# Antibody substitutions against an Aquitalea chemoreceptor zinc-binding domain

The surface this antibody Fv covers is mostly helical, with exposed hydrophobic side chains lying among acidic and basic ones. It belongs to a chemoreceptor zinc-binding domain-containing protein from Aquitalea. Structures and outcomes alike are computed, so each verdict comes from a prediction and not an assay.

Target sequence: MNLEDALLLHFEMKLELRMAMLEGRKLDCAQIADACSCELGRWLQEEGRTNCAQYAAYLQLVENHRQFHLEAARVAELINQGQFDAASEALAVGPSRYSQLSSAVGSGIAELRKRLFQQFSH

Starting design: VH: EVQLVESGGGLVQPGGSLRLSCAASGFTVKYGWMNWVRQAPGKGLEWVGEIRTFSAGSTTHYAESVKGRFTISRDDSKNSLYLQMNSLKTEDTAVYYCARMLIGMDSPLGGFGGFDPWGQGTTVTVSS VL: DIVMTQTPLSLSVTPGQPASISCKSSQSLLFPDGGNFLNWVLQKPGQSPQRLIYEASNRASGVPDRFSGSGSGTDFTLKISRVEAEDVGVYYCMQDLKGYTFGQGTKLEIK

The predicted pose of the binder on its target:
């Protein structure tokens, strides 16, 4: 997996949450809470740790990614309880915790990609 | 640069079968929300079916007009998408495109970003 | 199934003049978070389709700012403020709320 794919997959979570509401599906909140089980989480524990552990941006991304999965799981619980207005508000763009964590993860991925490119170019 | 290239089109008789391939480059197809869309001669675009990302369970969904006859699959080792078409009918005659649905990258709401890229298309002709 | 209806189906425009294409859906495309599941796609002559507008109003990367999308719910509009020769082709709206349904297409020609 490359970091371009990781950036695409990061935004998939919000789409999956929205689609569960539209399709009337229940979500596995424990699985969503587990940051280590997603493709980015595995990359961070393997290739990311090997190549990027020296960067503060890596450590920040690991923590923000973990917190993002916990917030996504909280939204998934609202969806499973049928609280669709609350879930939609929690996903709203702007000051929501979900949106702030999503932005931090996206920025972290972009920063690591830039650092790996610079490291590779020398 | 992200690219999709279809192949496998041709002439086939009604009732026959054909398998289309779509080779992806510049991204990993199992992390893509992948689709087939067709265009009959002189007609508009018609969605055929999708295979969702690996993380979304790789589920497949089809237009009613092809359900039960067409099957979408993915070979992650070849970074390729396939469309198996069985029990072909003359109305299946079209140019077939594979396309990736973008997810969230260009959207502040984190939804669908539209189909990008599209392949160049491969032509299927069903006639006796 | 969500039916998408485009008007007009054909449009002939003098270069430099505006163009407007309407798209109506049989069901609301508005999600409770304020997003609309509506796209605009362009197919230039002899080419594959290409992405133009997503979520009703967001221009795809590389799309000129003379293109704009607006509308919400069931009524959507694509506008071209000043039509240029390279804008010829067929414009499709597409919903992505329940599967994917395209409108019939609007053929834009230069007069």
């Amino acid at each position: 997996m490359n970091l371009e794919d990781a950036l695409l997959l990061h935004f998939e979570m919000k789409l999956e949450l929205r689609m569960a509401m539209l399709e009337g599906r229940k979500l596995d909140c424990a699985q969503i809470a587990d940051a280590c089980s997603c493709e980015l989480g595995r990359w961070l524990q393997e290739e990311g740790r090997t190549n990027c552990a020296q960067y503060a941006a890596y450590l920040q991304l690991v923590e923000n990614h973990r917190q993002f999965h916990l917030e996504a799981a909280r939204v998934a619980e609202l969806i499973n309880q049928g609280q669709f207005d609350a879930a939609s508000e929690a996903l709203a763009v702007g000051p929501s915790r979900y949106s702030q964590l999503s932005s931090a993860v996206g920025s972290g991925i972009a920063e690591l990609r830039k650092r790996l490119f610079q490291q590779f170019s020398h | 640069e992200v690219q999709l290239v279809e192949s496998g089109g041709g002439l086939v008789q009604p009732g026959g079968s054909l398998r289309l391939s779509c080779a992806a480059s510049g991204f990993t197809v199992k992390y893509g929300w992948m689709n087939w869309v067709r265009q009959a001669p002189g007609k508009g675009l018609e969605w055929v079916g999708e295979i969702r990302t690996f993380s979304a369970g790789s589920t497949t969904h089809y237009a009613e007009s092809v359900k039960g006859r067409f099957t979408i699959s993915r070979d992650d080792s070849k970074n390729s998408l396939y469309l198996q078409m069985n029990s072909l009918k003359t109305e299946d005659t079209a140019v077939y495109y594979c396309a990736r649905m973008l997810i969230g990258m260009d959207s502040p709401l984190g939804g669908f970003g539209g189909f990008d890229p599209w392949g160049q298309g491969t032509t299927v002709t069903v006639s006796s | 199934d969500i039916v998408m209806t485009q008007t007009p189906l054909s449009l002939s425009v003098t270069p430099g003049q505006p163009a407007s294409i309407s798209c109506k859906s049989s069901q609301s495309l508005l999600f409770p978070d304020g997003g609309n599941f509506l796209n605009w796609v362009l197919q230039k002559p002899g080419q594959s389709p290409q992405r133009l507008i997503y979520e009703a109003s967001n221009r795809a990367s590389g799309v000129p700012d003379r293109f704009s999308g607006s509308g919400s719910g069931t009524d959507f509009t694509l506008k071209i403020s000043r039509v240029e020769a390279e804008d010829v082709g067929v414009y499709y709206c597409m919903q992505d709320l329940k599967g994917y349904t395209f409108g019939q297409g609007t053929k834009l020609e230069i007069k």

Binder residues are marked HC (heavy chain) or LC (light chain) and numbered sequentially along each chain. Unmarked residues belong to the target.

## HC glycine 110 to tyrosine

HC Gly110, in CDR-H3, only grazes the target's Phe11, Lys14, Leu15 and Arg18. The tyrosine variant shows a predicted loss in affinity against the starting design and is dropped. It cannot be placed reliably on the target, so its contacts are unknown. Tyrosine may be too large for this spot.

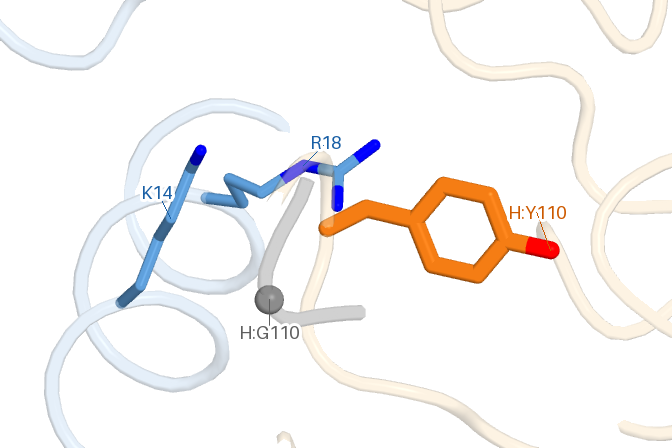
HC glycine 110 to tyrosine is laid onto the earlier design's pose, with the old side chain gray, the new one orange, and target Lys14 and Arg18 blue. These views use one predicted model apiece and draw its polar contacts as dashes; some don't hold up in repeat predictions, and the text doesn't count them.

## HC methionine 105 to tyrosine

HC Met105, in CDR-H3, rests against Leu7, Leu8 and Phe11. Introducing tyrosine leaves predicted affinity about unchanged, and methionine stays. The ring contacts only Leu8, and the salt bridge from LC Glu55 to Arg18 disappears. The contacts do not explain why these losses cost so little.

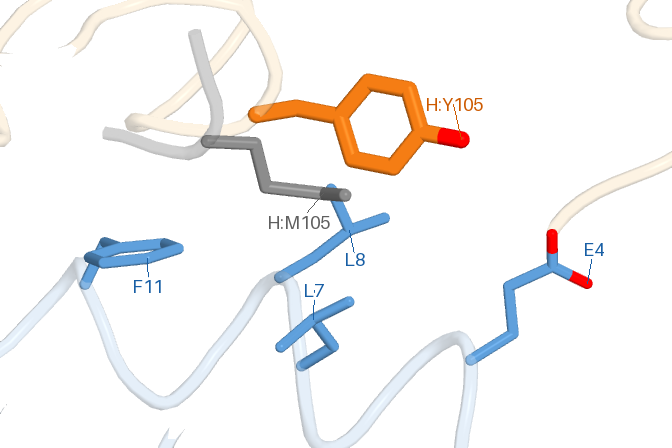
HC methionine 105 to tyrosine is shown with target Glu4, Leu7, Leu8 and Phe11.

## HC arginine 52 to asparagine and HC isoleucine 103 to leucine

HC Arg52, in CDR-H2, forms a salt bridge with Glu23 while lying near the like-charged Arg25. HC Ile103, in CDR-H3, sits against Glu12 and Leu15. With asparagine and leucine in their respective places, predicted binding deteriorates sharply, and neither is kept. No dependable bound structure emerges. Losing the charge pair or altering the side-chain branching could each be responsible.

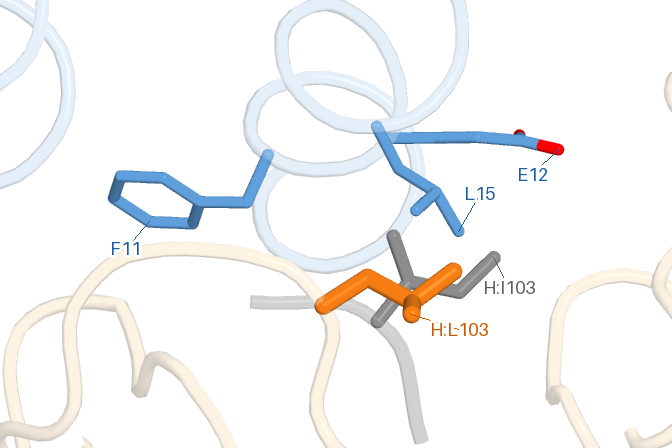
HC isoleucine 103 to leucine is shown with target Phe11, Glu12 and Leu15.

## HC leucine 109 to phenylalanine

HC Leu109, in CDR-H3, contacts Val93 in a target loop and hydrogen-bonds to Lys14 through its backbone. The phenylalanine variant's engagement with the target is predicted to strengthen, making it the best design so far. Both contacts persist, while HC Met105 loses touch with Leu8. A broad ring may cover Val93 better, though no new contact accounts for the gain.

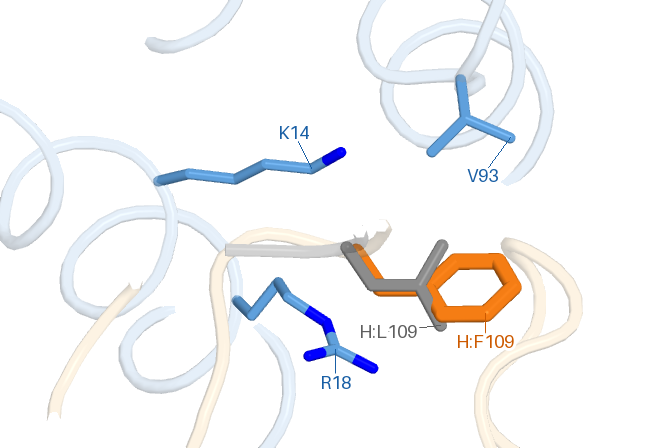
HC leucine 109 to phenylalanine is shown with target Lys14, Arg18 and Val93.

## HC serine 55 to asparagine

HC Ser55, in CDR-H2, hydrogen-bonds to Glu12. As modelled, asparagine probably leaves recognition of the target intact, and serine stays. The amide loses that bond and only skims Leu9, Glu12 and Glu39. The bond may be dispensable because HC Thr53 also engages Glu12.

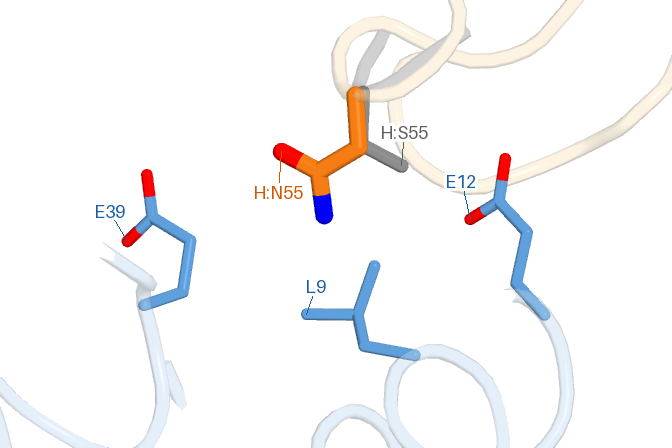
HC serine 55 to asparagine is shown with target Leu9, Glu12 and Glu39.

## LC glycine 35 to glutamate

LC Gly35, in CDR-L1, makes only marginal contact with Arg18. The glutamate variant is predicted to bind more weakly than the best design so far and is set aside. It forms salt bridges with Lys14 and Arg18, while LC Glu55 loses its own to Arg18. Another carboxylate may crowd an already acidic part of the binder, or the loop may need glycine's backbone freedom.

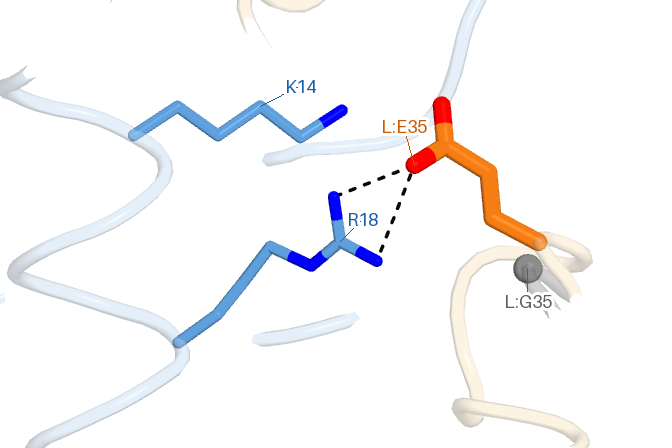
LC glycine 35 to glutamate is shown with target Lys14 and Arg18.

## HC glycine 104 to methionine

HC Gly104, in CDR-H3, brushes Phe11. Methionine brings a loss in computed affinity, so glycine remains. The long side chain finds no stable partner on the target, and HC Phe109 loses its contact with Val93. The added bulk probably disturbs the loop without offering anything in return.

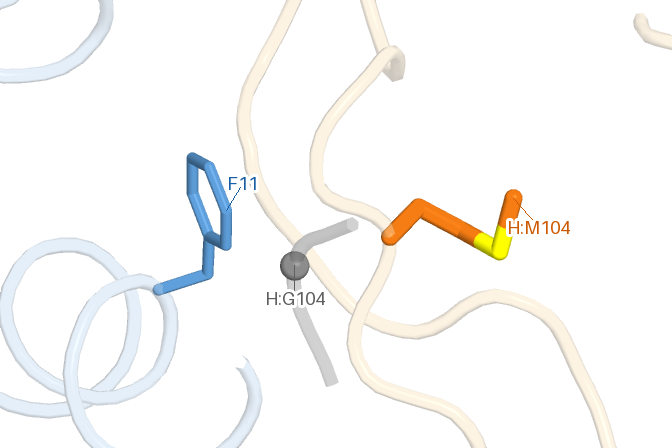
HC glycine 104 to methionine is shown with target Phe11.

## LC leucine 97 to tyrosine

LC Leu97, in CDR-L3, lies against Leu22. Introducing tyrosine leaves predicted affinity much as it is, and leucine is retained. The ring also meets Leu22, which suggests that either side chain can supply this nonpolar contact. The bridge from LC Glu55 to Arg18 is lost without evident cost.

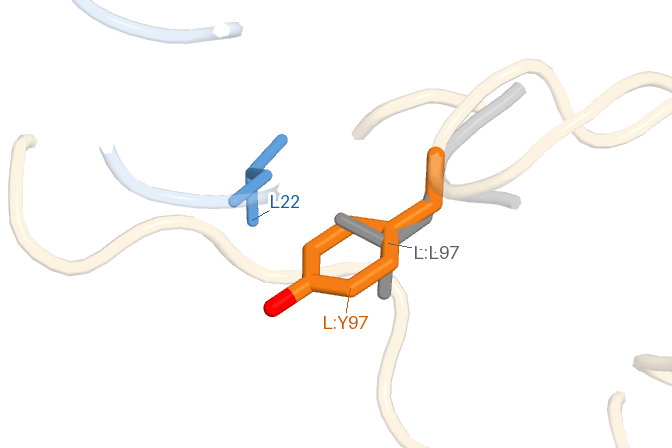
LC leucine 97 to tyrosine is shown with target Leu22.

## HC glycine 110 to histidine

HC Gly110 still makes only glancing contact with Phe11, Lys14, Leu15 and Arg18. With histidine, predicted binding improves, and this variant, which also carries HC Phe109, becomes the best design so far. The imidazole settles against Phe11. Its smaller ring may fit where tyrosine's does not, although the tyrosine variant has a different neighbour, HC Leu109.

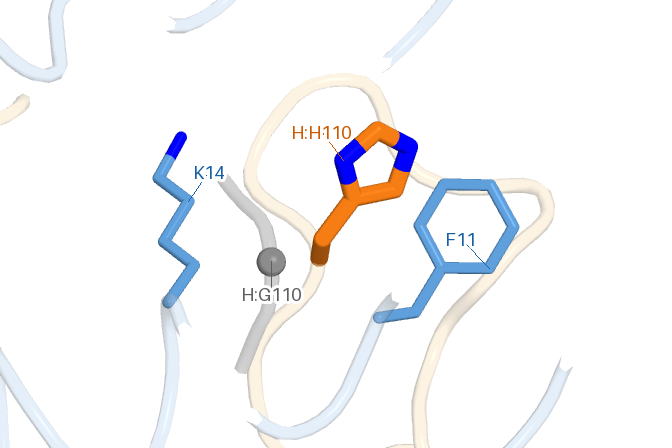
HC glycine 110 to histidine is shown with target Phe11 and Lys14.

## LC aspartate 33 to asparagine

LC Asp33, in CDR-L1, forms a salt bridge with Arg18. The asparagine variant's engagement is predicted to fade greatly, so aspartate stays. The neutral amide hardly reaches Arg18 or Ser88. HC Ile103 and HC Met105 also lose Phe11, and HC Phe109 loses its backbone bond to Lys14. Since asparagine nearly matches aspartate in shape, the charge is the likely anchor, perhaps positioning both chains.

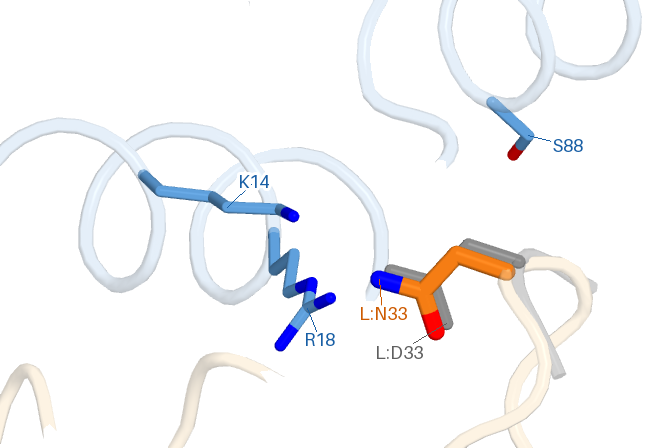
LC aspartate 33 to asparagine is shown with target Lys14, Arg18 and Ser88.

## HC threonine 53 to arginine and HC phenylalanine 109 to tyrosine

HC Thr53, in CDR-H2, touches and hydrogen-bonds to Glu12, while HC Phe109 contacts Val93 and bonds through its backbone to Lys14. As modelled, arginine and tyrosine together probably impair recognition, and both are dropped. HC Arg53 forms salt bridges with Glu12 and Glu16, but HC Ser55 loses its bond to Glu12. HC Tyr109 keeps Val93 and moves its backbone bond to Arg18. Either rearrangement could account for the loss.

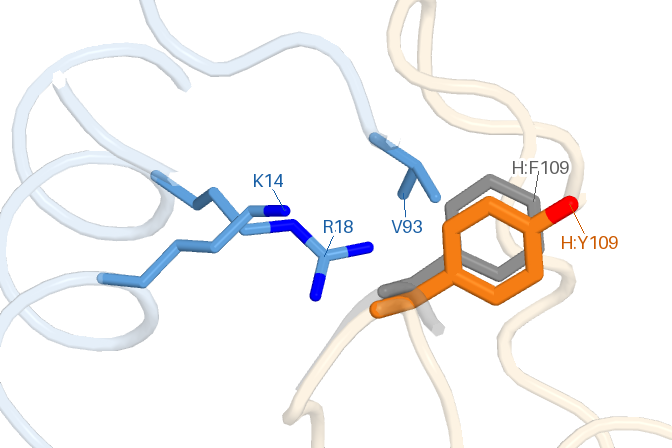
HC phenylalanine 109 to tyrosine is shown with target Lys14, Arg18 and Val93.

## HC phenylalanine 54 to lysine and LC proline 32 to arginine

HC Phe54, in CDR-H2, just reaches Glu39, and LC Pro32, in CDR-L1, grazes Ser88. With lysine and arginine respectively, the variant is predicted to bind more strongly than the best design so far and replaces it.

LC Arg32 lies along Phe84 and Ser88 and forms a salt bridge with Asp85, whereas HC Lys54 makes no lasting contact. HC His110 gains contact with Lys14, while HC Tyr31 loses Leu9 and LC Phe37 loses Arg18. Arginine's reach and charge suit its new surroundings, but neither substitution is tested alone, so the gain belongs to the pair.

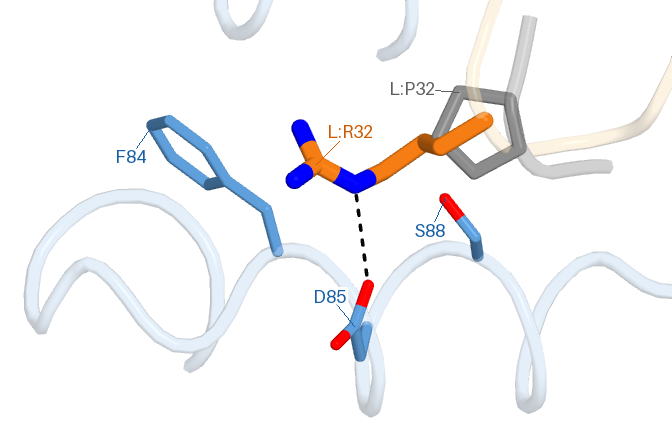
LC proline 32 to arginine is shown with target Phe84, Asp85 and Ser88.

## HC threonine 53 to arginine

HC Thr53 still lies against Glu12 and hydrogen-bonds to it. Arginine alone gives a predicted loss in affinity, so threonine stays. The new side chain again bridges Glu12 and Glu16, and HC Tyr31 and HC Ile103 regain Leu9 and Leu15, respectively. However, HC Trp33 and HC Ser55 lose hydrogen bonds to Glu12, and HC Lys30 loses its salt bridge with Glu39. Arginine seems to disrupt a polar network worth more than the contacts it adds.

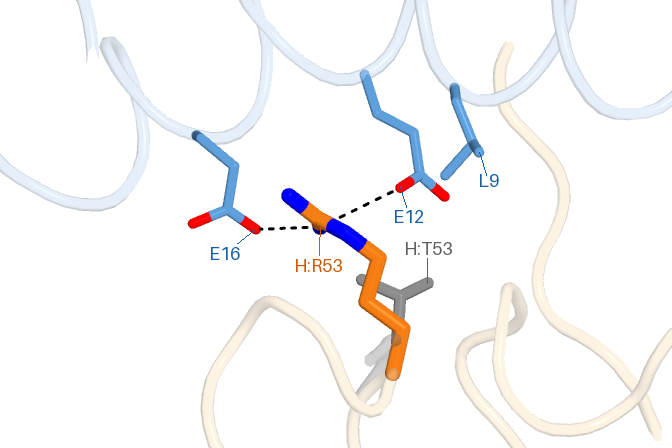
HC threonine 53 to arginine is shown with target Leu9, Glu12 and Glu16.

## HC histidine 110 to glycine

HC His110 now rests against Phe11 and Lys14. Restoring glycine decreases predicted affinity, and histidine is kept. Glycine only skims Lys14, Leu15 and Arg18. Contacts return between HC Tyr31 and Leu9, HC Met105 and Leu8, and LC Phe37 and Arg18, but they apparently fail to make up for the missing ring.

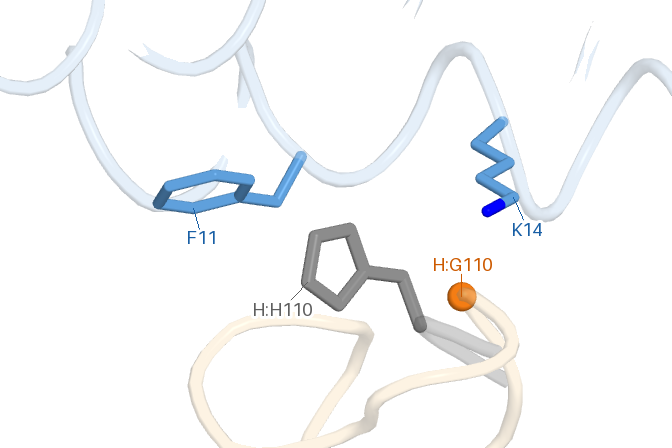
HC histidine 110 to glycine is shown with target Phe11 and Lys14.

## LC leucine 97 to methionine

LC Leu97 still contacts Leu22. With methionine, predicted binding holds roughly steady, and leucine remains. Methionine reaches the same residue, as tyrosine does, suggesting a tolerant hydrophobic position.

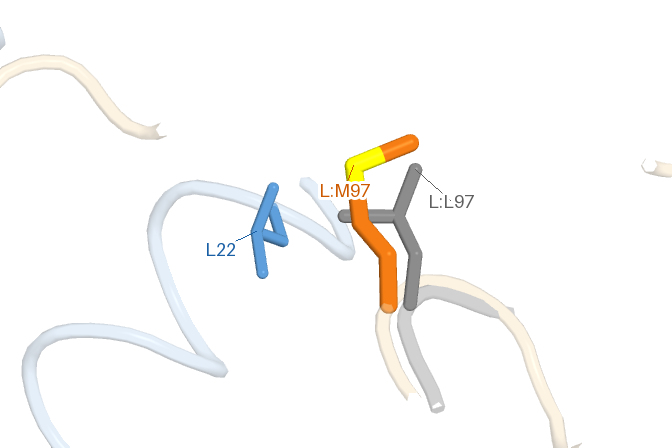
LC leucine 97 to methionine is shown with target Leu22.

## The resulting design and the target's preferences

The best design overall carries HC phenylalanine 54 to lysine, HC leucine 109 to phenylalanine, HC glycine 110 to histidine and LC proline 32 to arginine. It is predicted to bind far better than the starting design, and its interface is modelled with confidence.

Final design: VH: EVQLVESGGGLVQPGGSLRLSCAASGFTVKYGWMNWVRQAPGKGLEWVGEIRTKSAGSTTHYAESVKGRFTISRDDSKNSLYLQMNSLKTEDTAVYYCARMLIGMDSPFHGFGGFDPWGQGTTVTVSS VL: DIVMTQTPLSLSVTPGQPASISCKSSQSLLFRDGGNFLNWVLQKPGQSPQRLIYEASNRASGVPDRFSGSGSGTDFTLKISRVEAEDVGVYYCMQDLKGYTFGQGTKLEIK

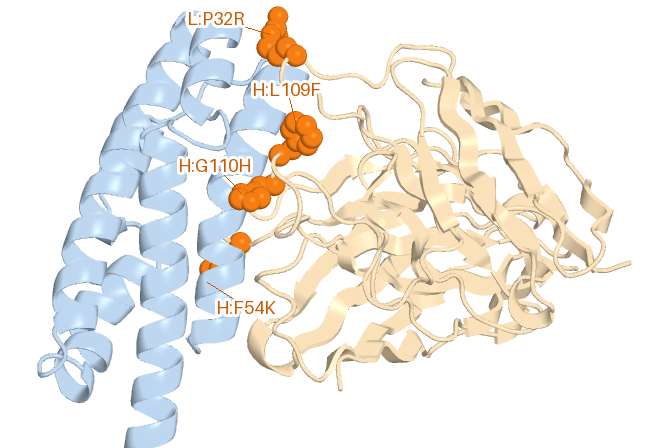
The whole final complex shows the target in pale blue, the binder in pale orange, and side chains that differ from the start as orange spheres.

The predictions favor nonpolar and ring side chains over Phe11 and Leu15, supplied by HC Trp33, HC Ile103, HC Met105, HC His110 and HC Phe112. Histidine is preferred to glycine at HC 110, and phenylalanine to leucine at HC 109, although in the final structure HC Pro108 holds the Val93 contact and the backbone bond to Lys14. LC Phe31, LC Phe37 and LC Leu97 cover Leu22, with tyrosine or methionine also tolerated at LC 97.

Among polar contacts, the predictions most clearly favor a negative charge at LC 33, facing Arg18. They also favor compact threonine at HC 53, sharing Glu12 with HC Trp33 and HC Ser55. Arginines at HC 52, facing Glu23, and LC 32, facing Asp85, are supported only by paired substitutions, as is HC Lys54.

The changes to avoid, by these predictions, are neutralizing LC Asp33 and placing tyrosine at HC 110, methionine at HC 104, arginine at HC 53 or glutamate at LC 35. The last two add salt bridges yet weaken modelled binding, so a new charge pair has to be weighed against what it disturbs.